Scientist: The target is a 6-pyruvoyl tetrahydropterin synthase family protein from Archaea.

Its sequence is MIGYIRIDGWKAGIKFSAAHIIPEYEKCGRLHGHSYAIHAKVYGNPNEKGIIMDFIHLKNSLKEIAEELDHKILIPEKHKSVKVKKIDDYVELINNGKRYLFPKEDCAFLPVSSTSAESLAHYIADRLACKINEKNITEIEIGLDEGQGQGAWVKRRIEQ

The starting minibinder is MTKKTLILDLDDGRVFRLEPLPNGEASIKLFHPDGRVKFLGIANSLEDARWVAKALAKMYGANYRVRVEKQ

Predicted structure:
């Protein structure tokens, strides 16, 4: 008997604010700031106690992920054309001929090729999957809203 | 002939100072109400620095007003 539990990120306070560059959209490589909320669905069979996953455990796991991204400049380390160079306590970012220098402490370096809502949702799903130990869970979905009214959803299967 | 420094007054009391550099880039500093000053980086131009400050203000959840620093 497969069911799911869910978290609404806006209502549960599972949110972060971050800035990023989306080179594909911006000819001049401008930085954009957003408010994000993380939504989740966790699918599985209820265990012997009738529980798919403890809501407190799920909320805390999502809050930890959000905290890592909060008030950060999100750097896509695997992006084809964005050049990232770490210089002492600073990061030099070069995109489309435009040079930026930011404090390293203000950056989150992500193993992603893009900081689109879709790519970030996939990253968050991978991070949540690493925090799940429950054997009865089969799949997760992560929704990432980029401001209210728009977002991306991704699915990730949990092996065994 | 150099471009003038721009100031963004945030509604939470913080202030961005965007200062043109001789090479055409611009520095970005954040002043806190308690007197702390944080260097936020360098942008490719004053116009780009203004966009960085706008993005950071949105990240902070703050509204702002733009003015030119008088000399």
């Amino acid at each position: 008997m497969i069911g799911y539990i869910r978290i609404d990120g806006w209502k549960a306070g599972i949110k972060f604010s971050a800035a990023h560059i989306i080179p594909e959209y911006e000819k001049c490589g401008r930085l954009h700031g957003h408010s994000y909320a993380i939504h989740a669905k966790v699918y599985g069979n209820p265990n012997e106690k009738g529980i798919i996953m403890d809501f407190i455990h799920l909320k805390n796991s999502l809050k930890e992920i959000a905290e890592e991204l909060d008030h950060k400049i999100l750097i896509p380390e695997k992006h084809k054309s964005v050049k990232v160079k770490k210089i002492d306590d600073y990061v030099e970012l070069i995109n489309n001929g435009k040079r930026y220098l930011f404090p390293k402490e203000d950056c989150a370096f992500l193993p992603v090729s893009s900081t689109s809502a879709e790519s970030l949702a996939h990253y968050i799903a991978d991070r949540l999957a690493c925090k799940i130990n429950e054997k009865n869970i089969t799949e997760i979905e992560i929704g990432l809203d980029e401001g209210q009214g728009q977002g991306a959803w991704v699915k990730r299967r949990i092996e065994q | 002939m150099t471009k003038k420094t721009l100031i963004l007054d945030l509604d939470d009391g913080r202030v961005f100072r965007l200062e043109p550099l001789p090479n055409g880039e611009a520095s970005i500093k954040l002043f806190h109400p308690d007197g702390r000053v944080k260097f936020l980086g360098i942008a490719n131009s004053l116009e780009d620095a203004r966009w960085v400050a706008k993005a950071l203000a949105k990240m902070y959840g703050a509204n702002y007003r733009v003015r030119v620093e008088k000399q």

Colleague: Every structure and outcome here is a computed view of the interface, with no laboratory measurement behind it.

Scientist: The first round changes the binder with Asn44Gln, in a loop, and Ala55Thr, in its helix. What happens?

Colleague: The pair is predicted to bind worse, so the start remains the incumbent. Asn44 rests against the target's Lys98 and hydrogen-bonds to its Arg99 backbone, while Ala55 sits against target Leu31 and His32. The variant cannot be placed reliably, and neither change can be blamed alone.

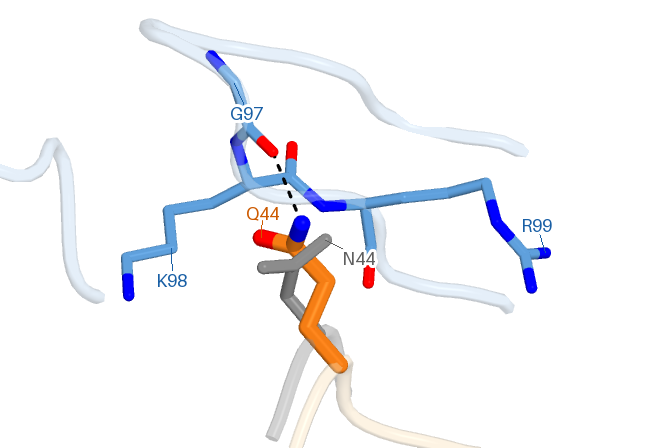
Asn44Gln, with the old side chain in gray, the new one in orange, and target Gly97, Lys98 and Arg99 in blue. Dashes in these pictures mark polar contacts in a single prediction; the discussion ignores those that don't recur across predictions.

Scientist: What about Asn44Trp by itself?

Colleague: Predicted affinity is lower. Asparagine's contacts with target Lys98 and Arg99 give way to an uncertain binding arrangement. A bulky indole may be hard to accommodate where the backbones run so close.

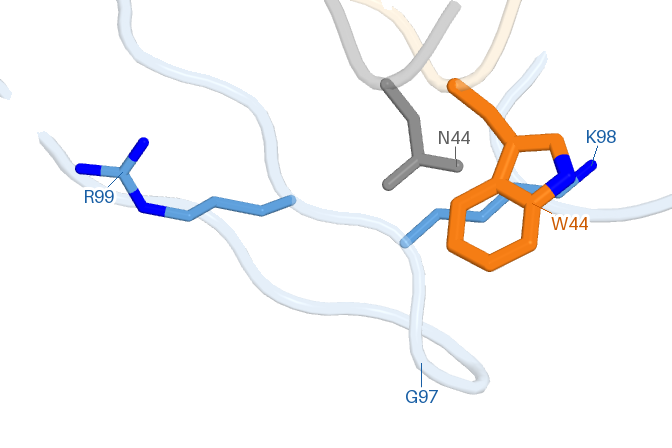
Asn44Trp beside target Gly97, Lys98 and Arg99.

Scientist: And Leu40Met, in the binder's fourth strand?

Colleague: It is predicted to bind better and becomes the incumbent. Leucine and methionine both only graze target Leu101, Phe102, Pro103 and Asp106, so the contacts don't explain the gain.

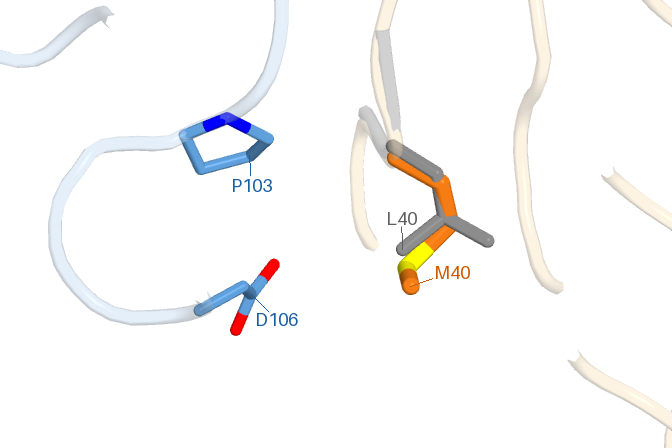
Leu40Met near target Pro103 and Asp106.

Scientist: With Met40 carried forward, how does Ala55Phe fare?

Colleague: Predicted affinity is far lower. Alanine's methyl group fits against target Leu31 and His32, whereas the phenylalanine variant has no dependable placement. The likely reading is that a ring needs more room than this spot offers.

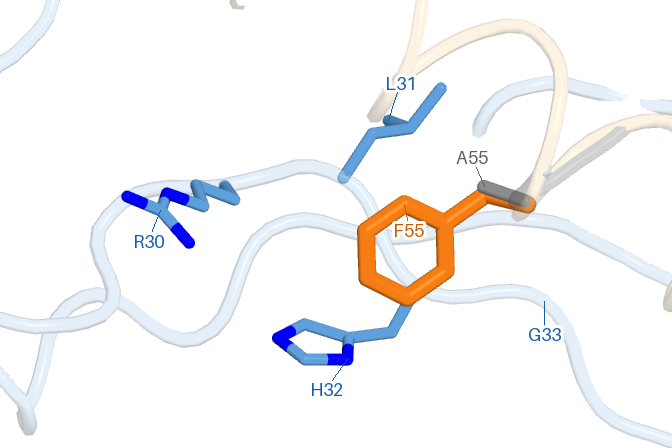
Ala55Phe laid onto the earlier design's pose, with target Arg30, Leu31, His32 and Gly33.

Scientist: What does Asp48Trp do, earlier in the helix?

Colleague: That variant is predicted to bind much worse. Asp48 lies against the target's Lys98 and forms a salt bridge with it. Tryptophan removes the charge and adds bulk, and either could explain why the binder's position becomes uncertain.

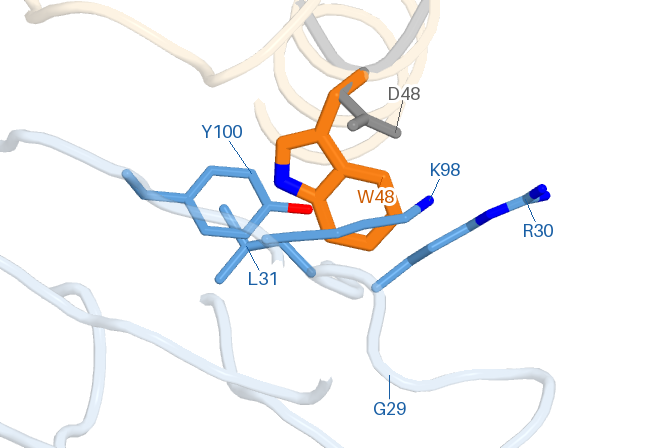
Asp48Trp overlaid on the earlier design's pose, near target Arg30, Leu31, Lys98 and Tyr100.

Scientist: Suppose Asn44Gln comes with the helix change Lys58Met?

Colleague: Predicted affinity is about the same, and neither change is kept. Gln44 no longer leans on target Lys98, but it preserves the hydrogen bonding to the target's Arg99 backbone and reaches that of Gly97. Met58 meets target Gly33 as lysine does. Both changes seem tolerated, though opposing effects could cancel.

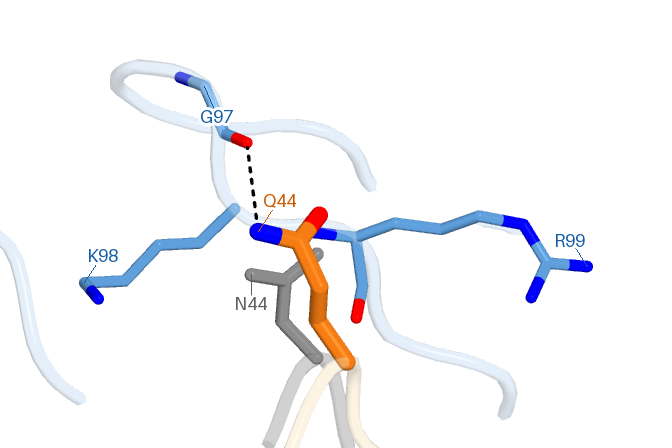
Asn44Gln with target Gly97, Lys98 and Arg99.

Scientist: How about Phe39Met in the fourth strand, together with Ala55Ser?

Colleague: Together they are predicted to bind far worse. In the incumbent, Phe39 lies against target Tyr90, and Ala55 against target Leu31 and His32. The variant yields no trustworthy pose. Losing an aromatic contact could hurt, as could putting a hydroxyl in a snug spot, but this round can't separate them.

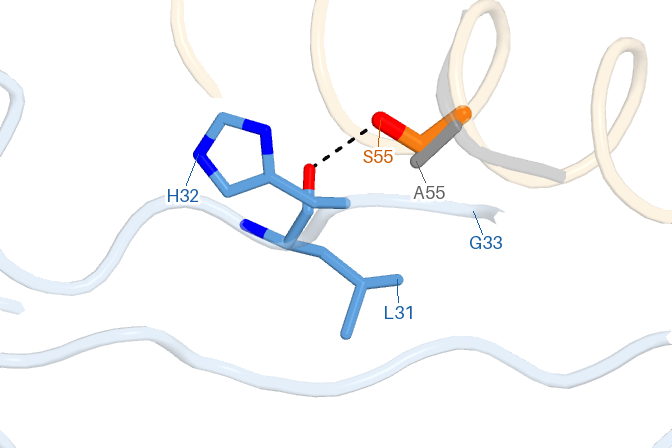
Ala55Ser next to target Leu31, His32 and Gly33.

Scientist: What comes of Met59Ala, further along the helix?

Colleague: Much lower predicted affinity. Met59 stretches across target Ser17, Ala18, Ala19 and His71, and its backbone hydrogen-bonds to that serine. With alanine, the docking is unclear, which suggests that the long side chain helps anchor the helix.

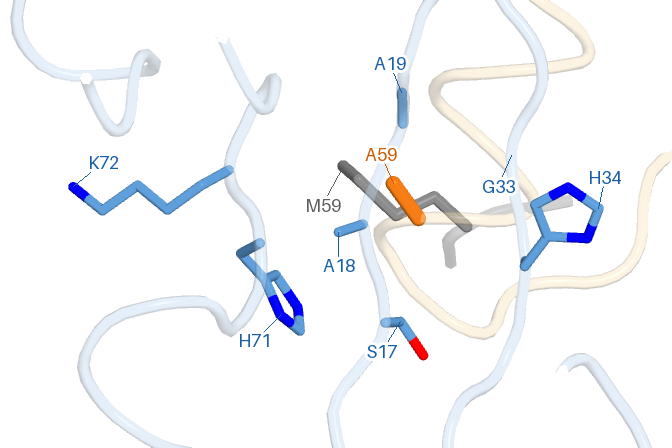
Met59Ala among target Ser17, Ala18, Ala19 and His71.

Scientist: And if Met59Ala is paired with Asn44Glu?

Colleague: This too is predicted to bind far worse than the incumbent. Neither the loop's contacts at target Lys98 and Arg99 nor the helix's around target Ala18 can be traced with confidence. Met59Ala alone already causes a large drop, so this says little about glutamate.

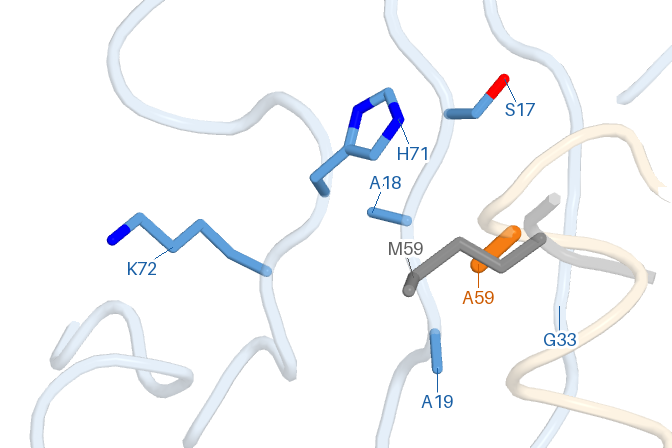
Met59Ala with target Ser17, Ala18, Ala19, His71 and Lys72.

Scientist: The next round is Glu25Leu, in the third strand. How does it compare?

Colleague: It is predicted to bind worse. Glu25 forms a salt bridge with the target's Arg99, while leucine finds no lasting partner on the target. The lost charge pairing is the probable cost.

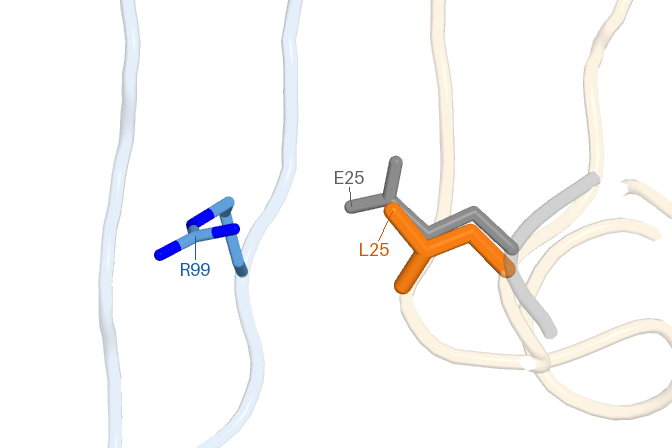
Glu25Leu and target Arg99.

Scientist: Back on the helix, what about Trp51Tyr?

Colleague: Predicted affinity is essentially unchanged, so the incumbent keeps tryptophan. Either ring rests on the target's Arg30, suggesting that this contact doesn't require the larger indole.

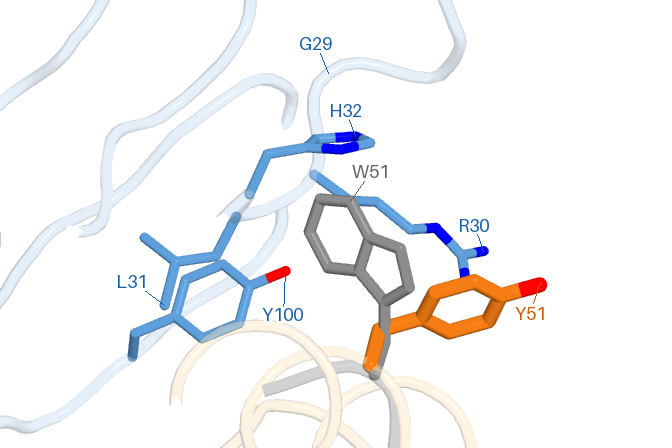
Trp51Tyr near target Arg30, Leu31, His32 and Tyr100.

Scientist: What do Asn44Pro and Trp51Glu do together?

Colleague: Predicted affinity is far higher, and both join Met40 in the new incumbent. Proline has no backbone NH to donate, and the hydrogen bonds to target Arg99 disappear, but its ring nestles against target Lys98, Arg99 and Tyr100. It may also stiffen the loop in a useful shape. Glu51 lies against target Arg30 as tryptophan does; its negative charge could suit that neighbor, although no salt bridge appears. The gain belongs to the pair.

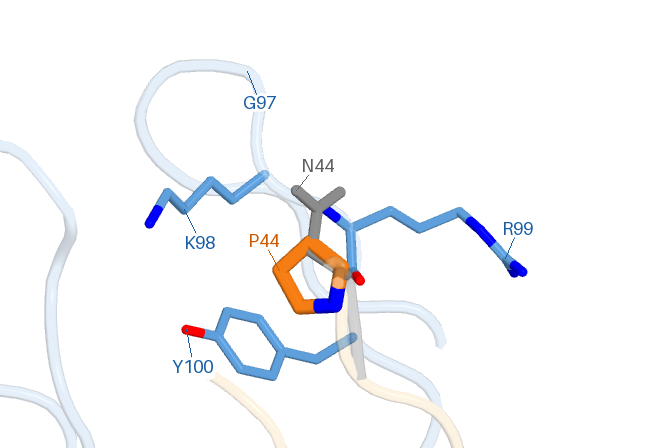
Asn44Pro alongside target Gly97, Lys98, Arg99 and Tyr100.

Scientist: From that incumbent, what is the effect of Pro44Glu?

Colleague: The variant is predicted to bind much worse, so proline stays. Glutamate still touches target Lys98 and restores hydrogen bonding to the target's Arg99 backbone, but it loses proline's packing against Arg99 and Tyr100. Since binder Glu51 is present in both designs, position 44 matters in its own right. Proline's shape or rigidity apparently outweighs those hydrogen bonds.

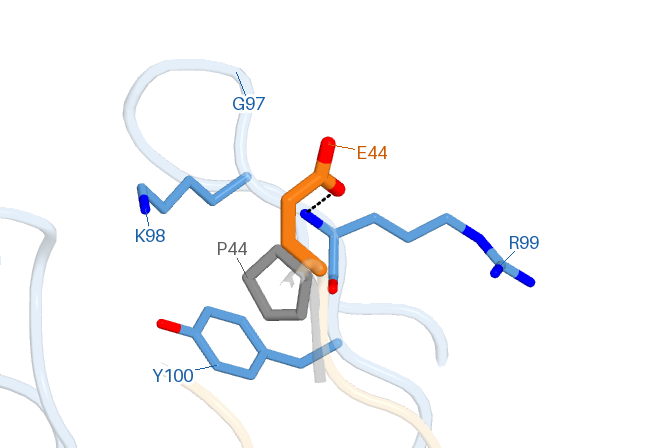
Pro44Glu beside target Gly97, Lys98, Arg99 and Tyr100.

Scientist: How does Leu56Phe do in the helix?

Colleague: It is predicted to bind about as well, and isn't adopted. Leucine only brushes the target's Ile73 here, while phenylalanine settles against it. The fuller contact brings no evident benefit.

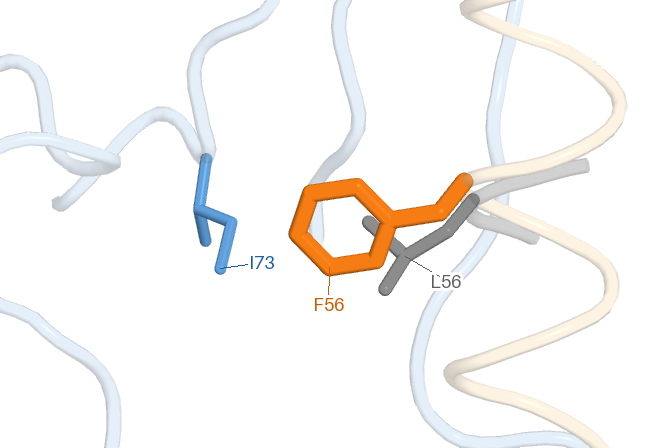
Leu56Phe with target Ile73.

Scientist: And Tyr60Leu, a helical turn further on?

Colleague: Predicted affinity is higher, so Leu60 enters the incumbent. Tyrosine presses against the target's His71, whereas leucine hardly reaches it. Less contact doesn't itself explain an improvement. Leucine's greater preference for helices, or relief of crowding, might contribute.

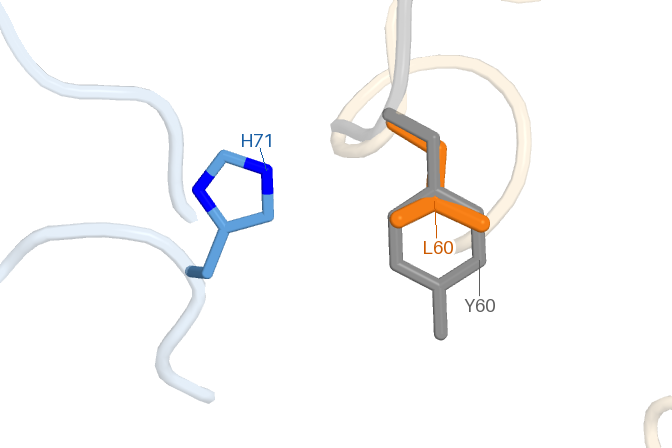
Tyr60Leu near target His71.

Scientist: With Leu60 in place, what happens with Ala55Tyr?

Colleague: It is predicted to bind far worse. Tyrosine keeps alanine's contacts with target Leu31 and His32 and extends to Gly33, so no lost contact at this position accounts for the drop. Given the phenylalanine result, I infer that a large ring keeps the helix from seating comfortably.

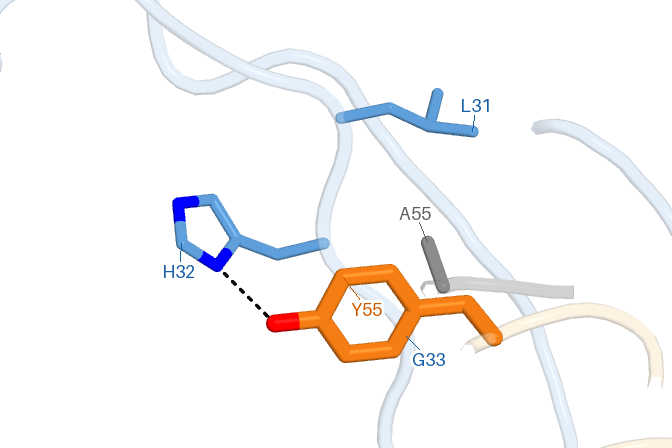
Ala55Tyr next to target Leu31, His32 and Gly33.

Scientist: What about Ile42Val, in the fourth strand?

Colleague: That lowers predicted affinity. Both residues lie against the target's Leu101 and pair with it through a backbone hydrogen bond. Elsewhere, binder Met59 gains contact with target Ile73 and loses it with Ser17. Valine is shorter by a carbon, so it may fill the space less well and let the binder shift.

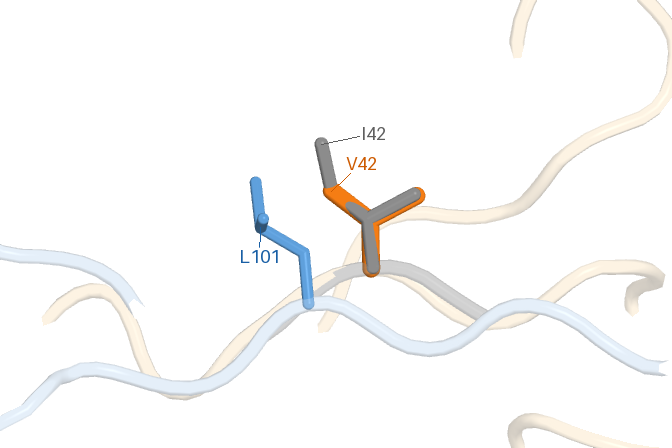
Ile42Val beside target Leu101.

Scientist: On the same strand, how does Lys38Tyr fare?

Colleague: Predicted affinity is much lower. Lys38 makes salt bridges with Glu105 and Asp106 on a target helix, while tyrosine holds no consistent contact. That acidic patch appears to need a positive partner.

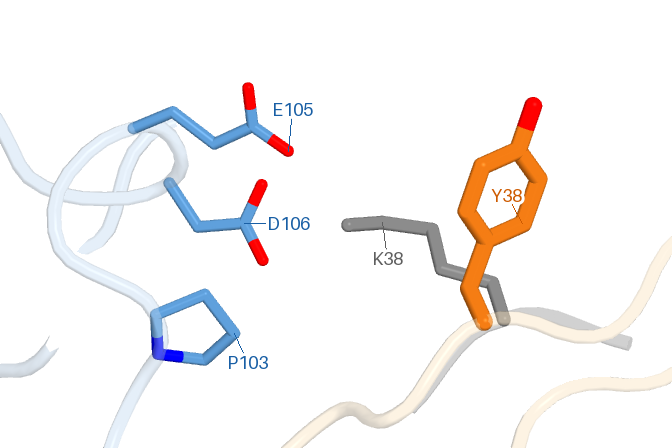
Lys38Tyr with target Pro103, Glu105 and Asp106.

Scientist: What does Met59Ala do in the present incumbent?

Colleague: It is predicted to bind worse, so methionine stays. Met59 spans target Ser17, Ala18 and His71, while alanine reaches only Ala18 and Ala19. New contacts appear from binder Val52, Lys58 and Leu60 to target Phe102, His34 and His71, respectively, but they apparently don't compensate. The penalty is smaller than before, perhaps because the rest of the interface now holds the pose more firmly.

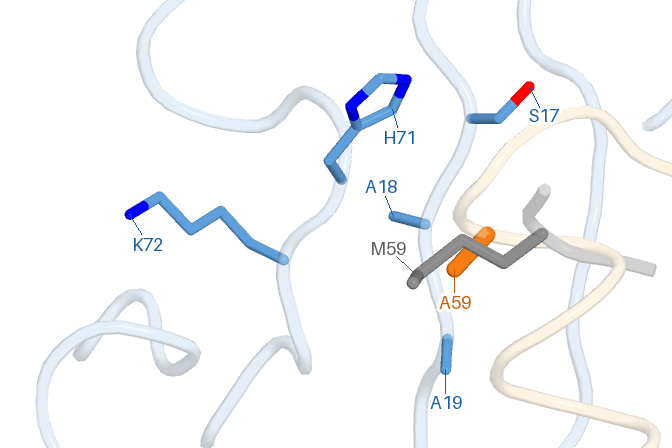
Met59Ala near target Ser17, Ala18, Ala19 and His71.

Scientist: Which design ranks highest overall?

Colleague: The one carrying Leu40Met, Asn44Pro, Trp51Glu and Tyr60Leu, which is predicted to bind far better than the start and has a confidently modelled interface.

Its sequence is MTKKTLILDLDDGRVFRLEPLPNGEASIKLFHPDGRVKFMGIAPSLEDAREVAKALAKMLGANYRVRVEKQ

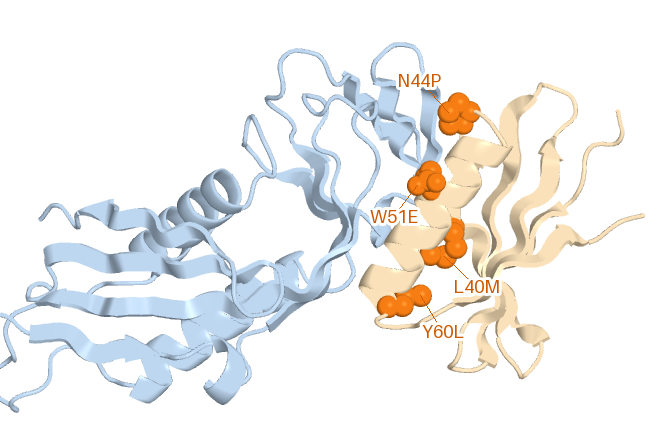
The whole final complex, with the target in pale blue, the binder in pale orange and the side chains that differ from the start as orange spheres.

Scientist: So what does this target want from a binder?

Colleague: The predictions favor complementary charges: binder Lys38 facing target Glu105 and Asp106, binder Glu25 facing target Arg99, and binder Asp48 facing target Lys98. Along the target strand from Lys98 to Leu101, they favor isoleucine over valine at binder position 42, and proline at 44, whose gain comes together with Glu51. Binder Phe39 on target Tyr90, and binder Ala43 and Val52 on target Tyr100, add packing, though none is tested alone.

On the binder's helix, the predictions favor a small alanine at 55 against target Leu31 and His32, and a long methionine at 59 reaching target Ser17, Ala18 and His71. Binder Met40 and Leu60 are preferred despite making little contact, while positions 51, 56 and 58 seem to allow some variety. The changes to avoid are those that remove the salt bridges, put an aromatic ring at 44 or 55, or shorten the side chains at 42 and 59.